Researcher: The target is a nuclear transport factor 2 family protein from a Flavobacteriaceae bacterium.

Target sequence: MKKLFLILLLIVASCQDKPIKNEAPLSGIIDQQNEKTTIVNEAPLSGIIDQQNEKTIIVEKLAQGYVDGKFEVAEAYFTEDGIHRVNDAEYTTEEIIAGYNFHSVLFDDIKHNDPWVTTMIYNNGQVFTNQWARWTGKSKITNEEHQIYFYCAWEWNGEKIIGTSCYFDTTIFESETQRYQEFLEVQLGL

Starting minibinder sequence: KKLDFDFVENLFDKVEEIVKDEELKKKLKELREKFKKNSEGNGPYSIAMLFPLMALVAKVLRQ

Backbone model:
């Protein structure tokens, strides 16, 4: 018993060389916890979080496409009948791709800073890739730098994205869109 | 915020006057037909419909 206790402590301390978990498998405790946590793990809004999931990697690549002003890369993954939201506003797949590409018309040096992207797989069968970052960009018209914290949920059905829901302050995009319209009026004599 | 019908029509007219690139001309014509279909029996354009137009105008201004 004393030697088994010491072995369990060493296993926890050296388990996967992970500094954050003392929940590394203890043979008897893990077996009983797995049986008891099966009820908790079967809850429909429970599941796993997997940063290394291929869907996480895909969303990171699509986000880079947005940053580069080439969000058409998302067409390979978006369903044609997809539903996309920015706050309360809904868009078709075509509309959201055009809308996000329009950010590169308004701003230079678009970046996603400190990105936090991971995939959630729920027991109810839902799969979301969640993306947090700090958006920055420089207005082409005013040369002012702007910063917006945002969150996007990317909803999967199989290997396709059936929708996105993004939440962020849209104020600067609305005001710079208005500035761009005024610029066009001047440039084109409208 | 929705742009009014007159602004959109004036924007198409003016951009069509200055576009030189044949690929952009084709895209502009196709987009204008799409706008005509959507405006029949509908009110003002939504801002989401204007995004492709504004992006295309930016390309024309850089031609």
């Amino acid at each position: 018993m004393k030697k088994l206790f010491l072995i369990l402590l060493l296993i926890v301390a050296s388990c996967q060389d992970k500094p954050i978990k003392n929940e590394a498998p203890l043979s008897g405790i893990i077996d009983q916890q797995n049986e008891k946590t099966t009820i908790v793990n079967e809850a429909p809004l429970s599941g796993i979080i997997d940063q290394q999931n291929e869907k996480t990697i895909i969303v990171e690549k699509l986000a880079q496409g947005y940053v580069d002003g080439k969000f058409e890369v998302a067409e390979a993954y978006f369903t044609e009948d997809g539903i996309h939201r920015v706050n309360d506003a809904e868009y078709t797949t075509e509309e959201i791709i055009a809308g996000y590409n329009f950010h590169s018309v308004l701003f230079d040096d678009i970046k996603h800073n400190d990105p936090w992207v991971t995939t959630m797989i729920y027991n109810n069968g839902q799969v979301f890739t969640n993306q947090w970052a700090r958006w920055t960009g420089k207005s082409k018209i005013t040369n002012e730098e702007h910063q917006i914290y945002f969150y996007c949920a990317w909803e999967w059905n199989g290997e396709k994205i059936i929708g996105t829901s993004c939440y962020f302050d849209t104020t600067i995009f609305e005001s710079e869109t208005q500035r761009y319209q005024e610029f066009l009026e001047v440039q084109l004599g409208l | 915020k929705k742009l009014d019908f007159d602004f959109v029509e004036n924007l198409f007219d003016k951009v069509e006057e200055i576009v030189k690139d044949e690929e952009l001309k084709k895209k502009l014509k196709e987009l204008r037909e799409k706008f005509k279909k959507n405006s029949e029996g509908n009110g003002p354009y939504s801002i989401a419909m204007l995004f492709p137009l504004m992006a295309l105008v930016a390309k024309v201004l850089r031609q």

Modeller: The structures and all effects on binding are computed predictions, with no laboratory measurement behind them.

Researcher: What does Ala55Ile do in the binder's third helix?

Modeller: It is predicted to be advantageous. Alanine only grazes the target's Phe102 and Val105, whereas isoleucine rests against Ala98, Asn101 and Phe102. The larger hydrophobic side chain probably fills space left open along this target helix. The variant becomes the parent sequence, on which the next change is made.

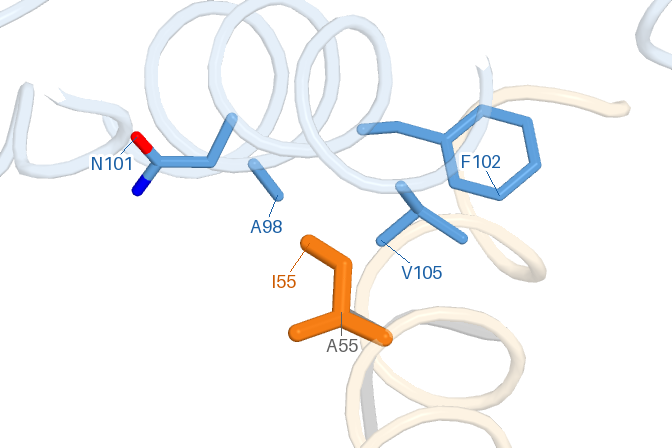
Ala55Ile, with the old side chain in gray, the new one in orange, and target residues Ala98, Asn101, Phe102 and Val105 in blue. These views use one predicted model apiece and draw its polar contacts as dashes; the text goes by what most predictions agree on, which may be fewer bonds.

Researcher: How about Lys1Met + Phe7Leu + Ala58Asn?

Modeller: The predicted effect is strongly negative. Met1 trades a salt bridge to the target's Glu185 for contact with Gln181. In the first helix, Leu7 loses phenylalanine's packing against the target's Glu185 and Leu190. Asn58, in the third, still meets Val105, but the backbone hydrogen bonds from binder positions 54 and 58 to Tyr180 disappear. No single change can be blamed, and the parent sequence stays.

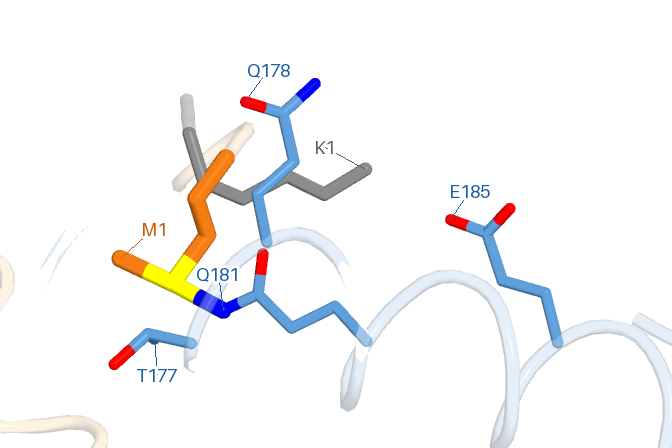
Lys1Met, shown with target residues Thr177, Gln178, Gln181 and Glu185.

Researcher: And Ala48Asn, in the third helix?

Modeller: That is predicted to be damaging, so alanine remains. Both side chains lie against the target's Tyr91 and Glu95, which leaves the result unexplained by contacts alone. Possibly a polar amide is costly to bury there, or asparagine supports the helix less well.

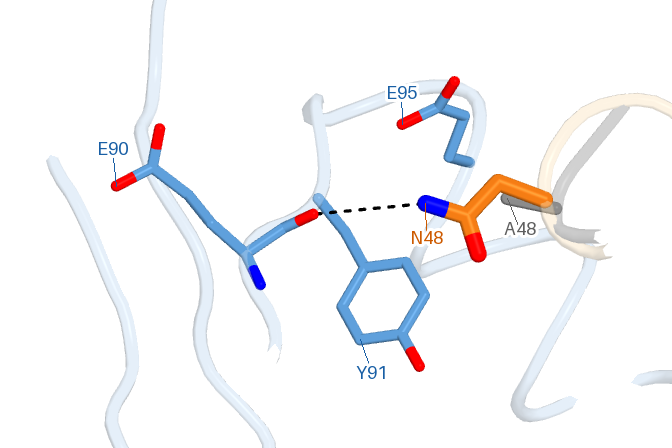
Ala48Asn beside the target's Glu90, Tyr91 and Glu95.

Researcher: What happens with Val57Phe, farther along that helix?

Modeller: It is predicted to be severely damaging and is dropped. Valine sits against the target's Leu184, but with phenylalanine the binder has no reliable placement, so new contacts can't be described. An aromatic ring may be too bulky for this spot.

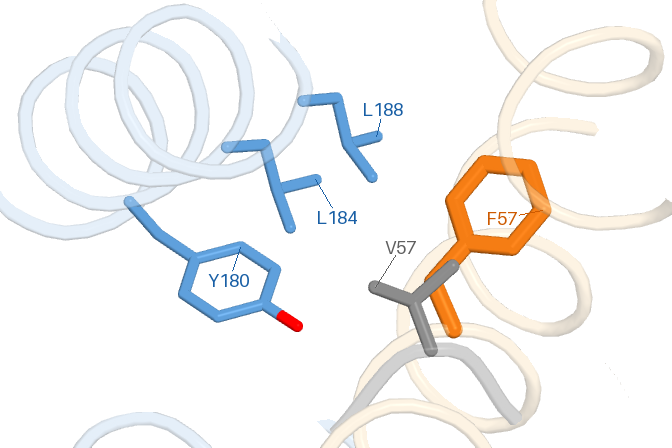
Val57Phe with the target's Tyr180, Leu184 and Leu188.

Researcher: What is the prediction for Phe7Leu + Phe51Leu + Ala58Ser?

Modeller: A large negative effect, with the binding arrangement again uncertain. In the parent sequence, which is kept, Phe7 meets the target's Glu185 and Leu190, Phe51 covers Ala98, Gly99 and Phe102, and Ala58 touches Val105. Shrinking both aromatic residues could remove important buried surface, though the changes can't be judged separately.

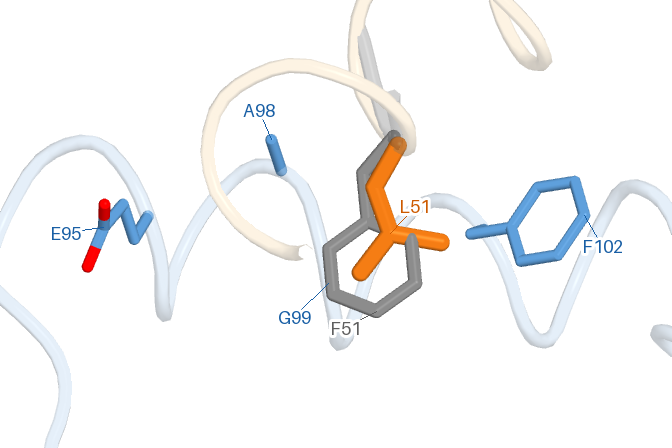
Phe51Leu, laid onto the parent's pose, with target residues Glu95, Ala98, Gly99 and Phe102.

Researcher: How does Asn10Val fare in the first helix?

Modeller: Its predicted effect is negative, and it isn't adopted. Valine, like asparagine, only brushes the target's Leu190, while the binder's neighbouring Leu11 loses its packing against that residue. The added hydrophobicity brings no new contact, and valine's branching near the backbone may disturb the helix.

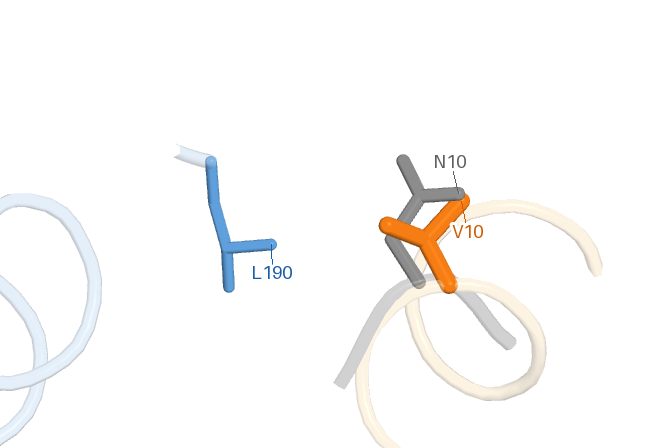
Asn10Val near the target's Leu190.

Researcher: What about Lys1Thr, at the binder's N terminus?

Modeller: It is predicted to be tolerated, with no real gain, so Lys1 stays. The salt bridge to the target's Glu185 goes, and threonine finds no lasting partner. That ion pair apparently contributes little, as is common at a mobile chain end where water competes for the charges.

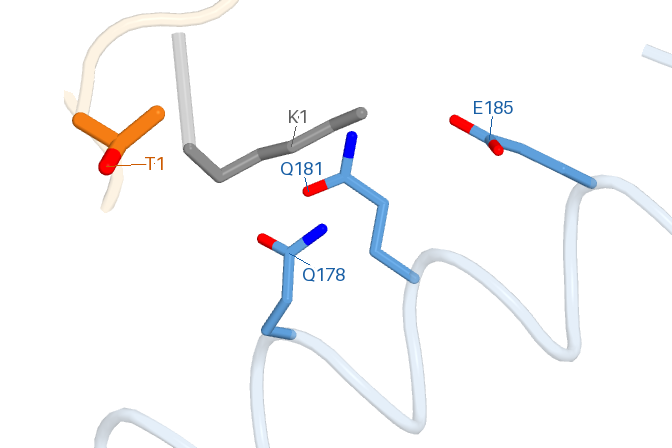
Lys1Thr with target residues Gln178, Gln181 and Glu185.

Researcher: And Phe51Trp, in the third helix?

Modeller: The change is predicted to be highly advantageous. Tryptophan keeps phenylalanine's contacts with the target's Ala98, Gly99 and Phe102 and extends to Tyr91 and Glu95. Alanine and glycine leave a low patch on a helix surface, and the broad indole ring probably covers it and its rim more fully. Trp51 joins Ile55 in the parent sequence.

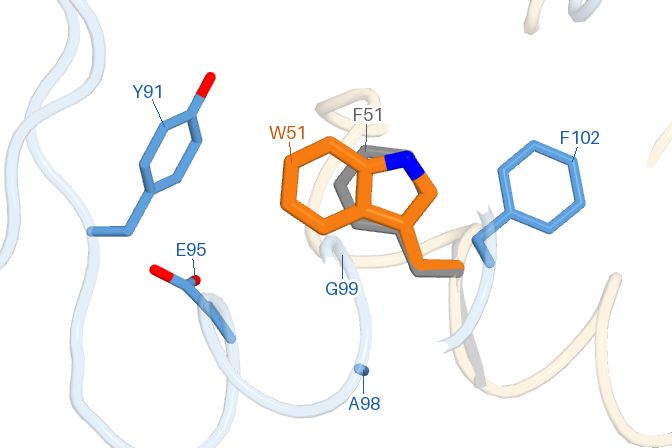
Phe51Trp among the target's Tyr91, Glu95, Ala98, Gly99 and Phe102.

Researcher: What does Pro52Lys do next door?

Modeller: It is predicted to be damaging, so proline is retained. Pro52 lies against the target's Ala98. Lysine gives that up to form a salt bridge with Glu94, while the binder's Lys34 loses its own bridge to that glutamate. The binder's Ala48 also leaves Tyr91 for Glu94. New contacts from Ile47 to the target's Glu95 and Lys1 to Glu185 don't compensate. It looks as though nonpolar packing is sacrificed merely to swap one ion pair for another.

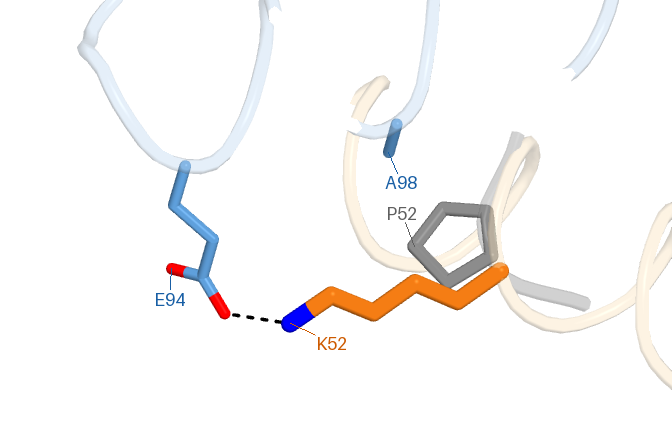
Pro52Lys with the target's Glu94 and Ala98.

Researcher: How about Lys20Glu, in the loop after the first helix?

Modeller: The predicted effect is neutral. Neither side chain makes lasting contact with the target, which probably explains why reversing the charge matters so little. The parent sequence is unchanged.

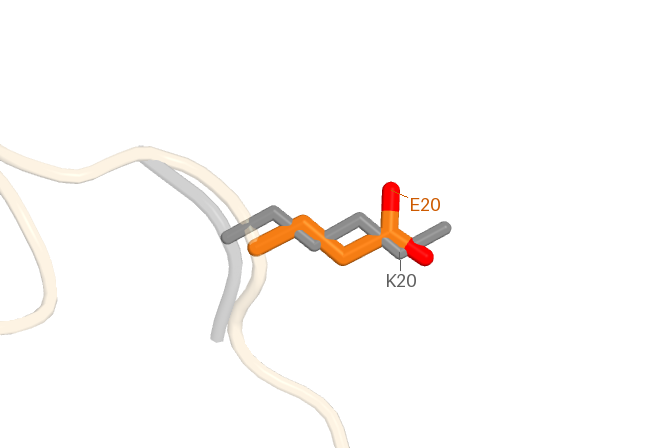
Lys20Glu, with no target residue near enough to be drawn.

Researcher: What comes of Glu33Lys + Ile47Pro + Met54Leu?

Modeller: Together they are predicted to be tolerated, but they aren't carried forward. Position 33, in the second helix, doesn't engage the target with either charge. In the third, Pro47 loses only isoleucine's glancing contact with the target's Thr177 and Gln181. Leu54 preserves methionine's packing against Phe102 and Tyr180 and its backbone hydrogen bond to Tyr180, so the main interactions survive.

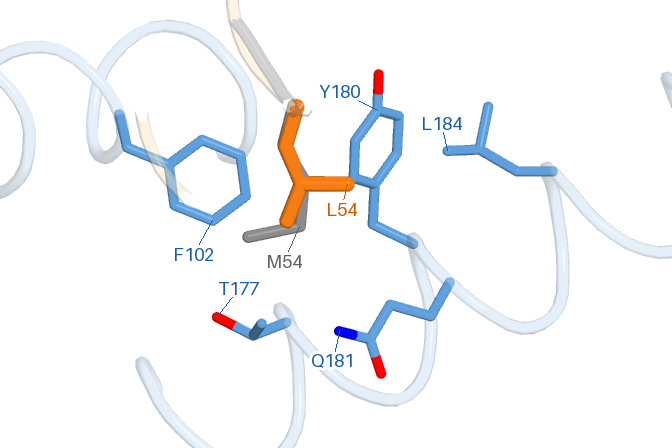
Met54Leu with target residues Phe102, Thr177, Tyr180, Gln181 and Leu184.

Researcher: And Phe7Tyr + Asn10Val + Ala58Pro?

Modeller: That set is predicted to be very damaging and is discarded. Tyr7 hydrogen bonds to the target's Glu185 but loses phenylalanine's packing there and against Leu190. Val10 still only skims Leu190. Pro58 moves from Val105 to Tyr180, losing the backbone hydrogen bond, and proline may distort the helix this far along. The binder's Val15 gains contact with the target's Leu188, and its Arg62 leaves the like-charged Lys140, to no avail. Asn10Val was unfavorable alone in an earlier parent sequence, but each change's share here is unknown.

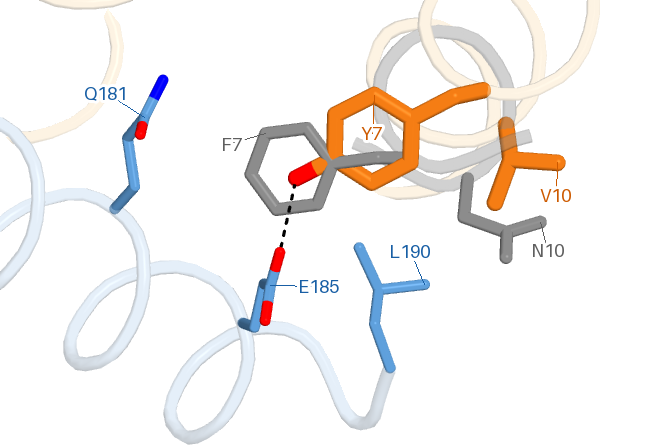
Phe7Tyr and Asn10Val near the target's Gln181, Glu185 and Leu190.

Researcher: What does Met54Leu do by itself?

Modeller: It is predicted to be tolerated, without a benefit, so methionine stays. Leucine is similar in size and hydrophobicity, and it keeps the contacts with the target's Phe102 and Tyr180, including the backbone hydrogen bond. The binder's Arg62 no longer sits near the target's Lys140, but easing that possible repulsion brings no evident gain.

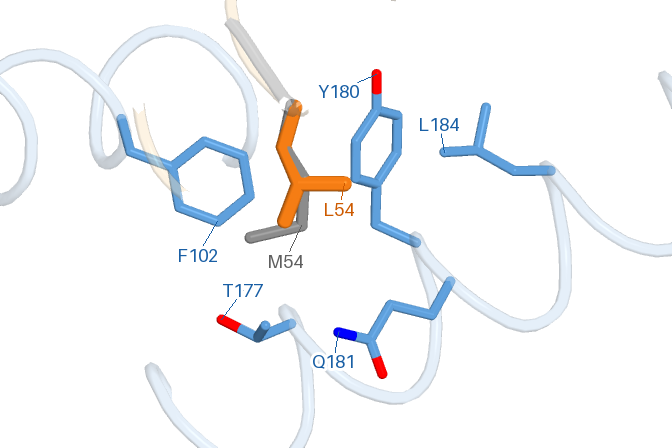
Met54Leu alone, beside the target's Phe102, Tyr180 and Leu184.

Researcher: How does Asn10Ser + Ala58Val + Leu61Glu turn out?

Modeller: The predicted effect is heavily negative, and the parent sequence stands. Ser10 remains at the fringe of the target's Leu190. Val58 keeps Val105, but binder positions 54 and 58 both lose their backbone hydrogen bonds to Tyr180. Leu61 lightly touches the target's Phe183, Leu184 and Leu188, whereas glutamate just reaches Leu184 and brings a charge to that nonpolar patch. Either of these third-helix changes could be costly, despite new contacts from the binder's Leu50 and Met54 to Gln181.

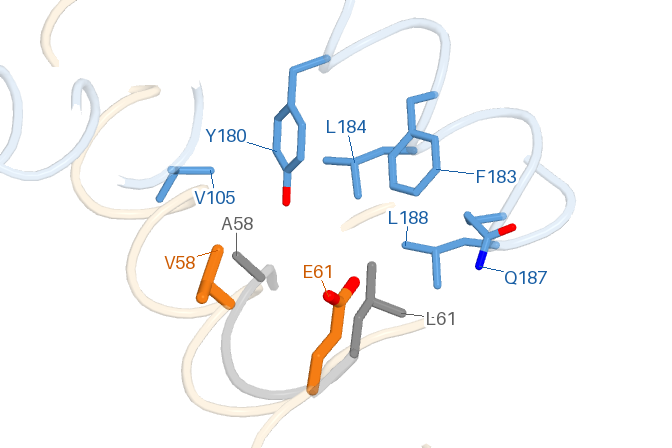
Ala58Val and Leu61Glu with target residues Val105, Tyr180, Phe183, Leu184 and Leu188.

Researcher: And Ala58Val on its own?

Modeller: It is predicted to be damaging, though less so than the combination, and is set aside. Valine still touches the target's Val105, but position 58 loses its backbone hydrogen bond to Tyr180. My inference is that a branched side chain crowds a place where the binder's helix runs close to the target.

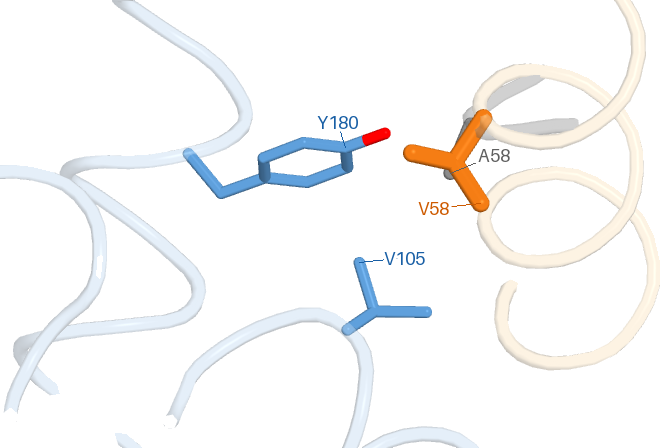
Ala58Val with the target's Val105 and Tyr180.

Researcher: What about Leu11Phe + Lys14Asp + Ile18Leu, in the first helix?

Modeller: A strongly negative effect is predicted, and no dependable model of the complex emerges. In the parent sequence, which carries on, Leu11 rests against the target's Leu190, Lys14 against Leu188 and Leu190, and Ile18 grazes Leu188. Lysine's long hydrocarbon stem can cover leucines in a way aspartate cannot, and phenylalanine may crowd the site, but neither explanation is tested alone.

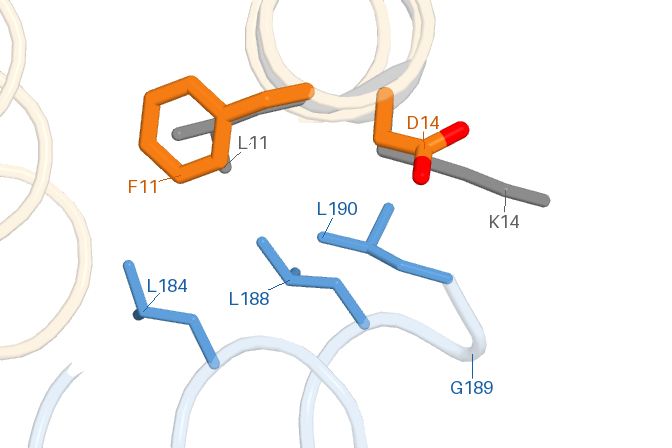
Leu11Phe and Lys14Asp, laid onto the parent's pose, with target residues Leu184, Leu188, Gly189 and Leu190.

Researcher: What does Asp4Gln + Met54Leu + Ala58Ser do?

Modeller: The combination is predicted to be advantageous and becomes the parent sequence. Position 4, in the first helix, has no persistent target contact before or after. Leu54 maintains methionine's interactions with the target's Phe102 and Tyr180. Ser58 keeps Val105 but loses the backbone hydrogen bond to Tyr180, so that bond seems dispensable, and serine may be small enough to avoid valine's crowding. The contacts don't explain the gain. Met54Leu was neutral alone, which points to the other changes or to their joint effect.

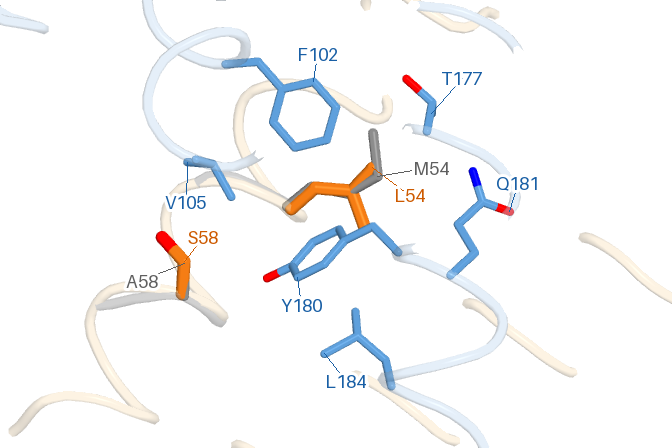
Met54Leu and Ala58Ser with target residues Phe102, Val105, Tyr180 and Leu184.

Researcher: Which design is best overall?

Modeller: That last one, carrying Asp4Gln + Phe51Trp + Met54Leu + Ala55Ile + Ala58Ser. It is predicted to bind far better than the starting design, and its interface is modelled with confidence.

Final sequence: KKLQFDFVENLFDKVEEIVKDEELKKKLKELREKFKKNSEGNGPYSIAMLWPLLILVSKVLRQ

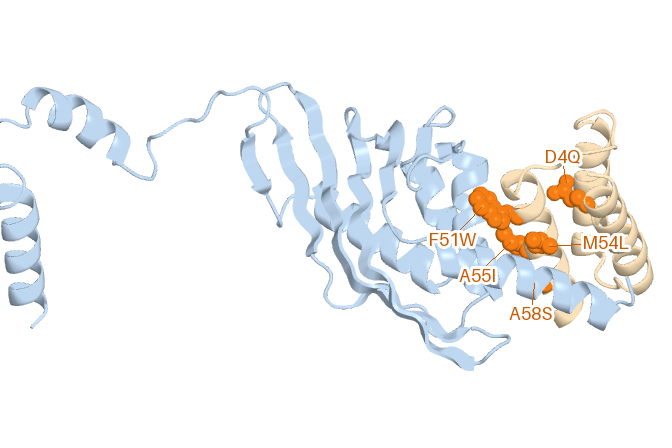
The whole final complex, with the target in pale blue, the binder in pale orange, and side chains that differ from the start as orange spheres.

Researcher: So what does this target want from a binder?

Modeller: The predictions favor a largely hydrophobic face on the binder's third helix, with each side chain sized to its site. The clearest gains come from tryptophan at 51, spanning the target's Tyr91, Glu95, Ala98, Gly99 and Phe102, and isoleucine at 55, against Ala98, Asn101 and Phe102. Methionine or leucine suits position 54, beside Phe102 and Tyr180. Other sites favor compact residues: alanine at 48 against Tyr91 and Glu95, proline at 52 against Ala98, valine at 57 against Leu184, and alanine or serine at 58 against Val105.

The binder's first helix covers the target's C-terminal leucines with Phe7, Leu11 and Lys14. These appear worth keeping, although they were changed only in combinations. The binder's Lys34 supplies a salt bridge to Glu94, while the charges at positions 1 and 20 seem to matter little.

The predictions argue against asparagine at 48, an aromatic ring at 57, valine at 10 or 58, and giving up close nonpolar packing for a salt bridge at 52.